Designing an antibody Fv against a Thoeris anti-defense 2-like protein

The target is a Thoeris anti-defense 2-like domain-containing protein from Bacilli: MNFEQILPILKNGGKAVRTEGWGGAENFVKLYNTITLDSGETLDVTPYFLINVDGEGEGYSMWSPTPCDVLANDWREVD

The starting Fv, numbered sequentially along each chain: VH: QVQLVQSGAEVKKPGSSVKVSCKASGYTFTRSMTHWVRQAPGQGLEWMGWIFLKKGEIQYNEKFKGRVTITADKSTSTAYMELSSLRSEDTAVYYCARLGRRDAYWGQGTTVTVSS VL: DIQMTQSPSSLSASVGDRVTITCKASQNIDYYLAWYQQKPGKAPKSLISSASSLQSGVPSRFSGSGSGTDFTLTISSLQPEDFATYFCQQFFGKVRTFGQGTKVEIK

This is the structural model for those sequences.
């Protein structure tokens, strides 16, 4: 898929990954719009992307599409 | 504490093989990529490949295709690199490394000398 | 494969000098570039990740900049411990490549 095809999936809360780009440890990117505090309180926030990456000291990070990500055609939906 | 400990120096004859070990500790070995990088005397760094057990993936530098084999044993948290059909130009220090997006940890290096 | 070309191959500098090392990629790699420092007989040490992110414990005199194809490592005021060889490395895709290195020597 190109980015134009994957973007609606992301907007609907789906997970996506680049199959040829990125370093290989990336699992998915996903859109989020809430934050849950330690107290259990859930905050509504402006939408943001997180990328999930394997490795110690990795995990979830803020993600913004780069020009290469936007122009890529190796996007795939993941479960 | 993240640590990568490599096997000792080796002296090999041309046409033989070498297998270098890299024991990892202080992190979840199966969820990280382990890279192999070599450096010939006075030369730069040359990436050889990586192994990633969680995804069941191995990537090789095409320069070494058919001569390099990267394996790992998850029960001992140990990665291996085997280089076959050794030539004198394979004389180098061989490093294993955990190369993350935010950090990098390197083994101490293993000197492999190929001489007749 | 993505070729990484460093400039210069070597340079001579004095303590206190501003040092600039460049790295050029053969294609757009966004910001997926790391800088390493290596001293003789030692394994490389990570300086900068993702083009500009300074690693923990690295002095603030080190900085990285650039995106796409052209990247720069800058040492604002060279110190005695900074005489070493510096490498860039791309991690844009699954195949990794290093630049050929830049040796920084005492003038």
């Amino acid at each position: 898929m190109n980015f134009e095809q994957i973007l609606p999936i992301l907007k609907n809360g789906g997970k996506a990954v680049r199959t040829e780009g990125w370093g290989g440890a990336e699992n998915f990117v996903k859109l989020y719009n809430t934050i849950t505090l330690d107290s259990g309180e859930t905050l509504d926030v402006t939408p943001y992307f997180l990328i999930n990456v394997d490795g110690e000291g990795e995990g979830y990070s803020m993600w913004s599409p780069t020009p290469c990500d936007v122009l890529a055609n190796d996007w795939r939906e993941v479960d | 504490q993240v640590q990568l400990v490599q096997s000792g120096a080796e002296v090999k004859k041309p046409g033989s093989s070498v297998k270098v070990s890299c024991k990892a500790s202080g992190y979840t070995f199966t969820r990280s990529m382990t890279h192999w990088v070599r450096q010939a005397p006075g030369q730069g760094l040359e990436w050889m490949g990586w192994i990633f057990l969680k995804k069941g993936e191995i990537q090789y530098n095409e320069k070494f295709k058919g001569r390099v084999t990267i394996t790992a044993d998850k029960s001992t948290s140990t990665a291996y690199m085997e280089l076959s059909s050794l030539r004198s130009e394979d004389t180098a220090v061989y490093y294993c490394a955990r190369l993350g997006r935010r950090d990098a940890y390197w083994g101490q290096g293993t000197t492999v000398t190929v001489s007749s | 494969d993505i070729q990484m070309t460093q400039s210069p191959s070597s340079l001579s500098a004095s303590v206190g000098d501003r040092v600039t090392i460049t790295c050029k990629a053969s294609q757009n790699i966004d910001y997926y570039l790391a800088w390493y420092q290596q001293k003789p007989g030692k394994a490389p040490k990570s300086l900068i990740s993702s083009a500009s992110s300074l690693q923990s414990g690295v002095p603030s005199r080190f900085s990285g900049s650039g995106s796409g194809t052209d990247f720069t490592l800058t040492i604002s005021s060279l110190q005695p411990e900074d005489f070493a060889t510096y490498f860039c490395q791309q991690f844009f895709g699954k195949v990794r490549t290093f630049g050929q290195g830049t040796k920084v020597e005492i003038k």

All structures here are computed, and the effect of each replacement is inferred from prediction rather than measured.

1. With VH T28Y, VH R31E and VL D30M, predicted affinity is lower. The variant has no reliable pose, so only the old contacts offer clues. VH Arg31 in CDR-H1 forms a salt bridge with target Asp54, which glutamate might repel. VL Asp30 in CDR-L1 hydrogen-bonds to target Thr66 and the Cys68 backbone, a job methionine does poorly.

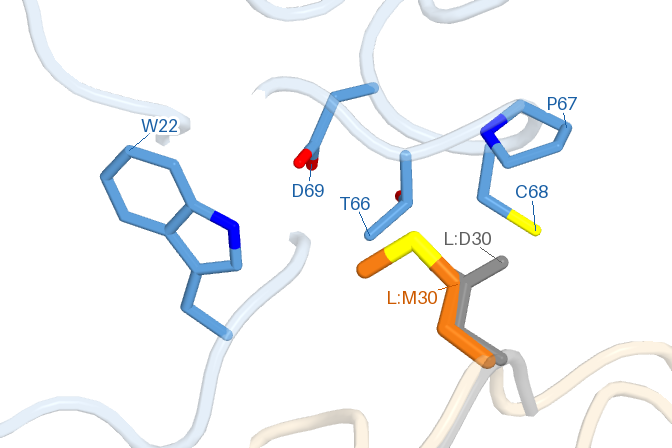
VL D30M overlaid on the earlier pose near target Thr66 and Cys68, with the old side chain gray, the new orange and the target blue. Only one of the repeated predictions is pictured each time, with dashes for its possible hydrogen bonds; only those that persist from model to model count as bonds in the text.

2. VH S32N alone gives a predicted gain. Serine at this CDR-H1 position only grazes target Gly55 and Glu56. The longer asparagine packs against Gly55 and hydrogen-bonds to the Glu56 backbone, so extra reach probably helps. VH Thr28 also gains a bond to Glu56, while VH Arg102 loses one to target Ser61. This becomes the running best.

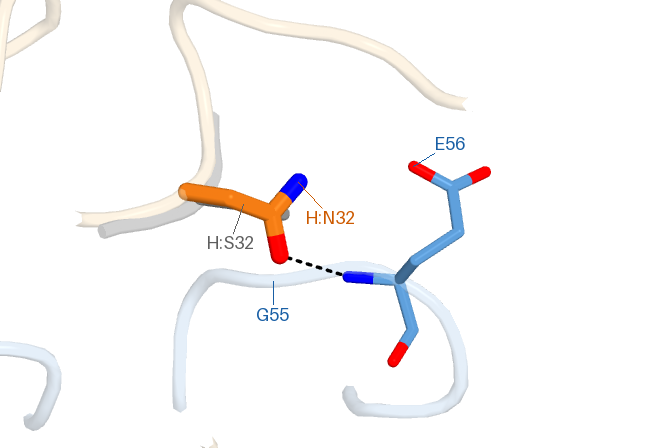
VH S32N beside target Gly55 and Glu56.

3. The variant with VH Y27F, T28S and N32R is predicted to bind far worse. All three CDR-H1 positions contact target Glu56 in the running best. Arginine may be too long for the spot Asn32 fills, but without a dependable pose the cause stays open.

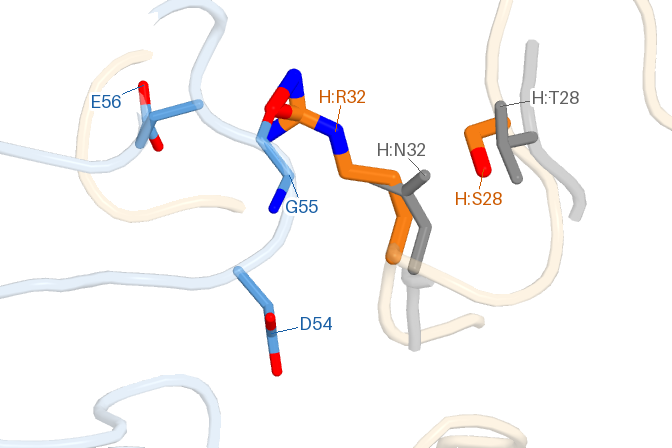
VH N32R and T28S with target Asp54, Gly55 and Glu56.

4. Combining VH K54Q, VH R102L and VL N28S reduces predicted binding. In CDR-H2, Gln54 loses lysine's salt bridge to target Asp54. In CDR-H3, Leu102 still packs against target Glu58 but gives up the salt bridge and a bond to the Gly57 backbone. VL Ser28 hardly reaches target Cys68. Removing positive charge from an acidic patch is a plausible cause.

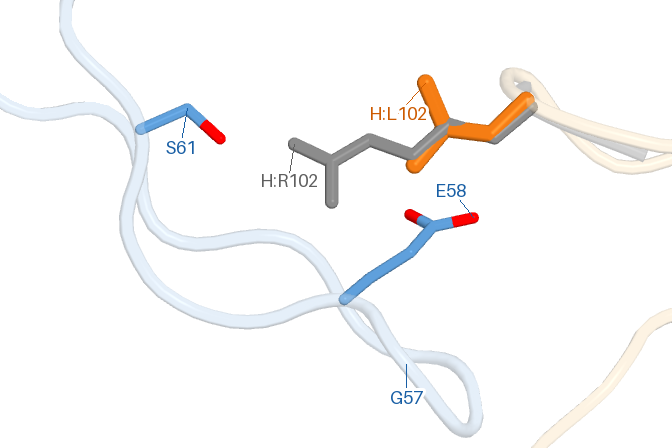
VH R102L near target Gly57, Glu58 and Ser61.

5. VH R31W, VH R98H and VL K94L bring a large predicted loss, and the model cannot place the variant with confidence. VH Arg31 pairs with target Asp54, VL Lys94 in CDR-L3 bonds to the target Thr19 backbone, and VH Arg98 only brushes Glu56. Losing three basic side chains may weaken attraction to these acidic loops.

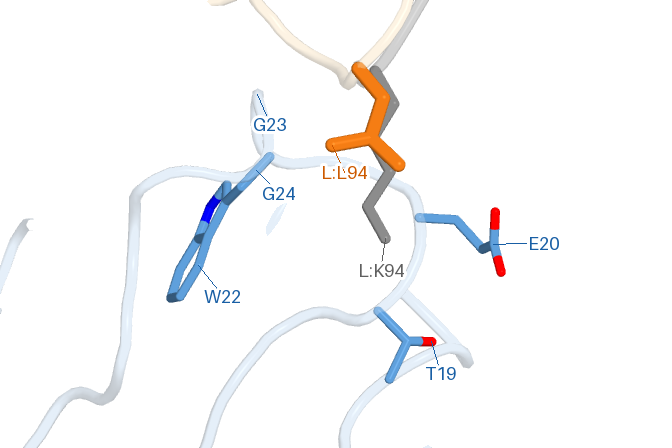
VL K94L overlaid on the earlier pose, by target Thr19, Glu20 and Gly24.

6. With VH Y27R, T28N and M33Q, predicted affinity is higher. Met33 packs against target Gly24 and Ala25, whereas Gln33 hydrogen-bonds to the Gly23 backbone. An amide plausibly suits this glycine-rich loop, where the main chain is accessible. Arg27 and Asn28 lose their predecessors' contacts with target Glu56, and VH Lys54 gains a bond to target Asn27. Credit cannot be divided, and all three replacements enter the running best.

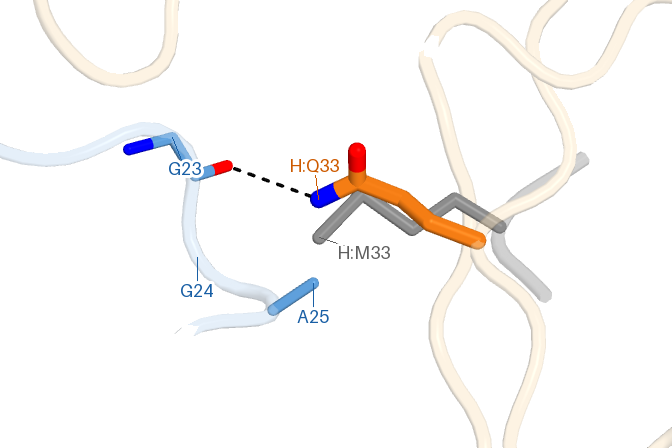
VH M33Q against target Gly23, Gly24 and Ala25.

7. For VH R31W, VH G100P and VL R96Y, predicted binding is sharply reduced, with no trustworthy pose. VH Arg31 now bonds to target Gly55 backbone to backbone, while VH Gly100 and VL Arg96 make only glancing contact. Those contacts explain little, though proline could distort CDR-H3 and the aromatics could crowd the interface.

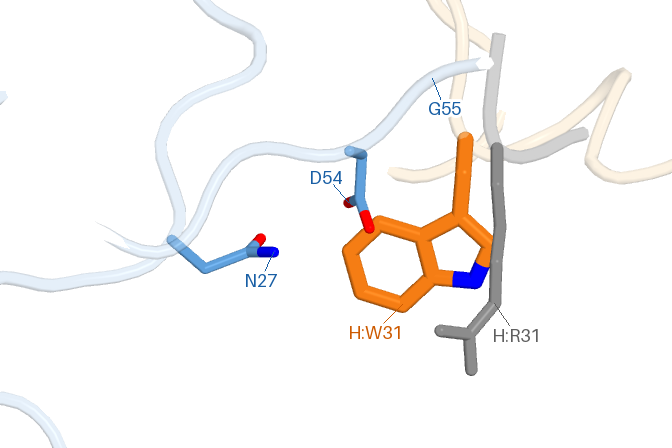
VH R31W overlaid on the earlier pose, near target Asn27, Asp54 and Gly55.

8. VH G100H, VH R101K and VL Y31F result in a predicted loss. VH His100 adds packing against target Gly55, Glu56 and Glu58 and bonds to the Glu56 backbone. VH Lys101 keeps the salt bridge to target Glu26 but loses arginine's packing against Glu26 and Val53. VL Phe31 rests on target Thr66 as tyrosine does. Elsewhere, VL contacts with target Glu20 and Gly21 disappear, so new contacts in one place need not improve the whole.

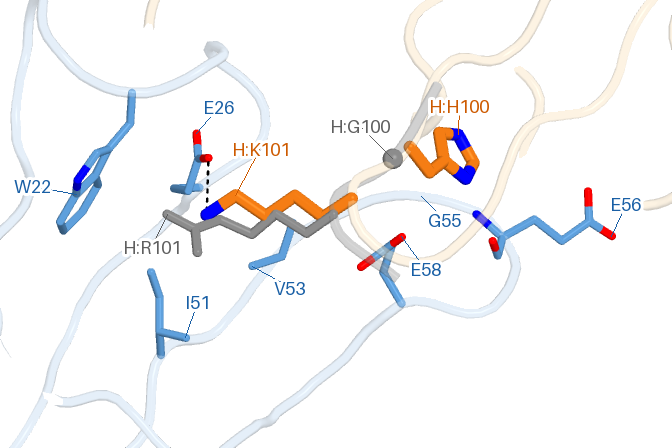
VH R101K and G100H among target Glu26, Val53, Glu56 and Glu58.

9. Predicted affinity is much lower with VH K54T, VH R101V and VL G93T. No convincing pose emerges. The short, neutral replacements cannot reproduce the salt bridges from VH Lys54 to target Asp54 and from VH Arg101 to target Glu26. Threonine might also disturb the backbone bond between VL Gly93 and target Gly21.

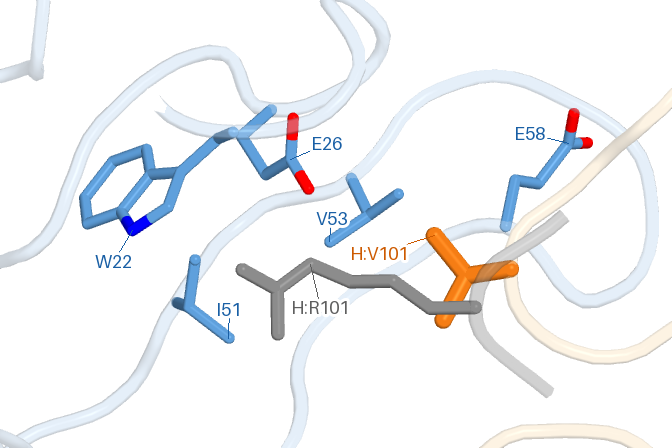
VH R101V near target Glu26, Val53 and Glu58.

10. VH K54Y, VH R102H and VL D30S are together predicted to bind far worse, leaving the pose uncertain. Tyrosine cannot pair ionically with target Asp54, histidine is shorter and mostly neutral beside target Glu58, and serine may fall short of target Thr66 and Cys68. Any of these could contribute.

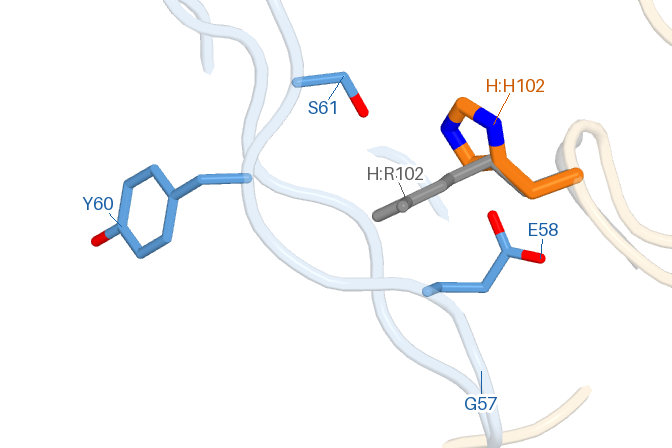
VH R102H overlaid on the earlier pose, by target Gly57, Glu58 and Ser61.

11. With VH R27Y, VH R31N and VL F92I, predicted binding is improved. The restored VH Tyr27 packs against target Glu56, where arginine has no steady contact. VH Asn31 retains the backbone bond to target Gly55, and VL Ile92 in CDR-L3 preserves nonpolar packing against target Cys68. VH Arg101 also gains a salt bridge to target Glu58. No replacement is isolated, and all three join the running best.

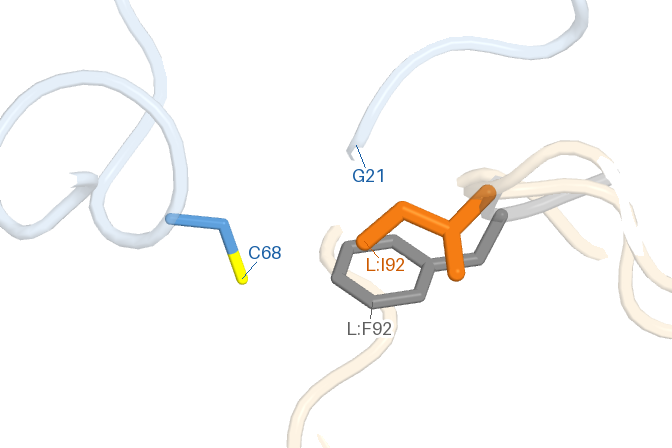
VL F92I near target Gly21 and Cys68.

12. VH N31R, VH N32H and VL I92D produce a large predicted loss. The pose is unreliable, but histidine may not match the bond from VH Asn32 to the target Glu56 backbone. Aspartate also puts a negative charge where isoleucine packs against target Cys68, next to Asp69.

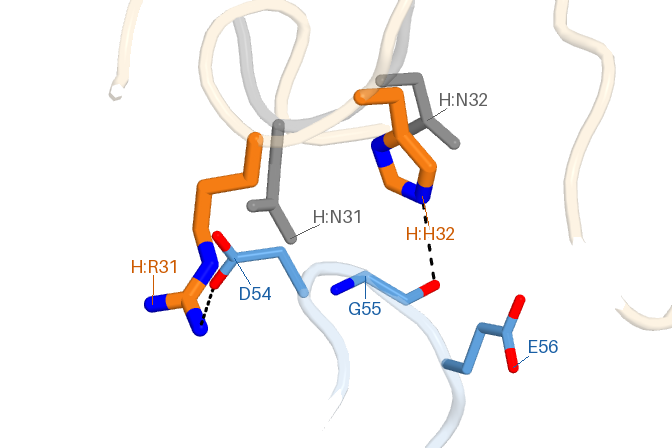
VH N31R and N32H with target Asp54, Gly55 and Glu56.

13. VH R98Y leaves predicted binding essentially unchanged. Tyrosine at the base of CDR-H3 packs against target Glu56, as arginine does, and adds a bond to its backbone. That may be offset elsewhere, as VH Arg101 loses its bridge to target Glu58 and VL Arg96 its bond to target Gly23. The running best keeps Arg98.

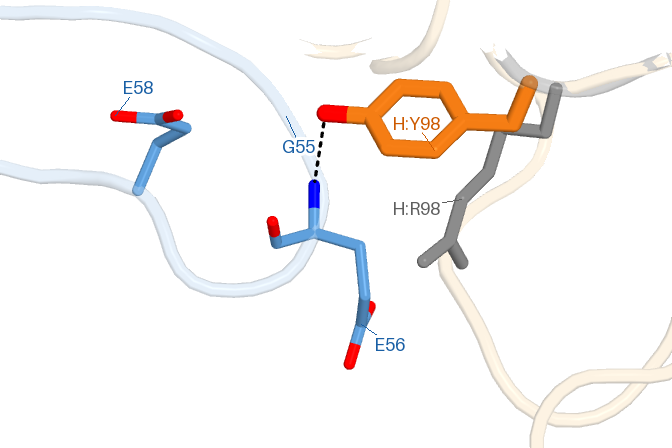
VH R98Y beside target Gly55, Glu56 and Glu58.

14. With VL Y32F, predicted affinity is about the same. This CDR-L1 tyrosine only skims target Trp22 and phenylalanine makes no consistent contact, so the hydroxyl appears to matter little. Tyr32 stays.

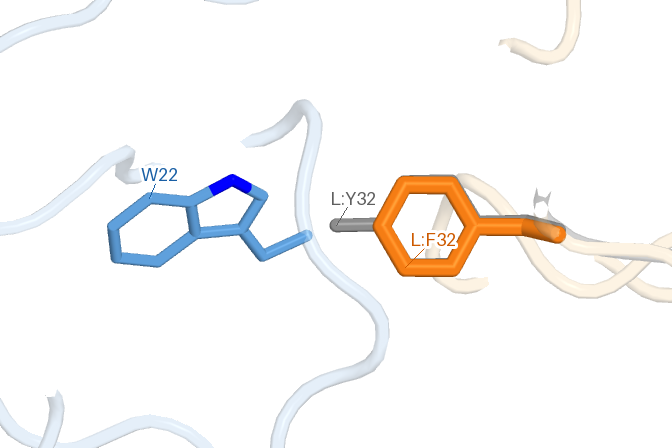
VL Y32F near target Trp22.

15. The variant with VH N31R, N32H and R102L is predicted to bind worse. Arg31 gains a salt bridge to target Asp54 but loses the Gly55 backbone bond. His32 packs against Gly55 without bonding to Glu56, and Leu102 trades the Glu58 salt bridge for packing on Glu56. Variant 12 shares the CDR-H1 replacements and fares worse still, which casts suspicion on VL I92D without isolating it.

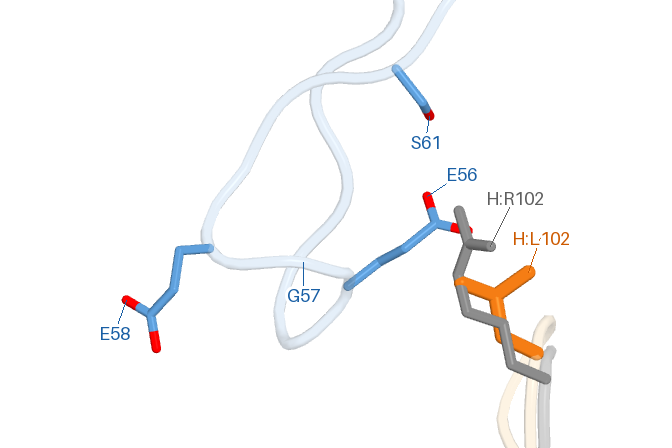
VH R102L among target Glu56, Gly57, Glu58 and Ser61.

The overall best is variant 11, carrying VH T28N, R31N, S32N and M33Q plus VL F92I. It is predicted to bind far better than the start, with moderate confidence in the modelled interface.

Its sequence: VH: QVQLVQSGAEVKKPGSSVKVSCKASGYNFTNNQTHWVRQAPGQGLEWMGWIFLKKGEIQYNEKFKGRVTITADKSTSTAYMELSSLRSEDTAVYYCARLGRRDAYWGQGTTVTVSS VL: DIQMTQSPSSLSASVGDRVTITCKASQNIDYYLAWYQQKPGKAPKSLISSASSLQSGVPSRFSGSGSGTDFTLTISSLQPEDFATYFCQQFIGKVRTFGQGTKVEIK

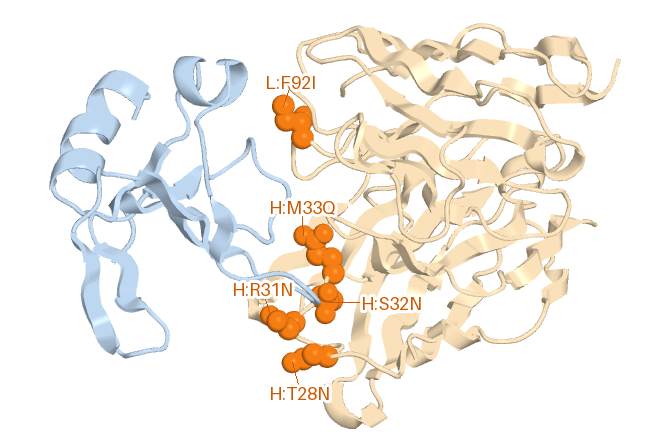
The final complex, target pale blue and binder pale orange, with side chains that differ from the start as orange spheres.

Against this target, the predictions favor amides that reach exposed loop backbone. VH Asn32 at target Gly55 and Glu56 is the only gain traced to one replacement, and VH Gln33 at target Gly23 fits the same pattern. They also favor long basic side chains facing the carboxylates: VH Lys54 at target Asp54, Arg101 at Glu26 and Glu58, and Arg102 at Glu58. Positive charge is not needed everywhere, since the best design has Tyr27 and Asn31 in VH, and position 98 tolerates tyrosine.

On the VL side, the favored arrangement has Asp30 hydrogen-bonding at target Thr66 and Cys68, a nonpolar residue at 92 against Cys68, and Lys94 and Arg96 bonding to the backbone of target Thr19 and Gly23.

The predictions argue against replacing VH Lys54, Arg101 or Arg102, against tryptophan at VH 31 or larger residues than asparagine at VH 32, and against aspartate at VL 92. Each of these warnings comes from combined replacements, so none is established for a single position.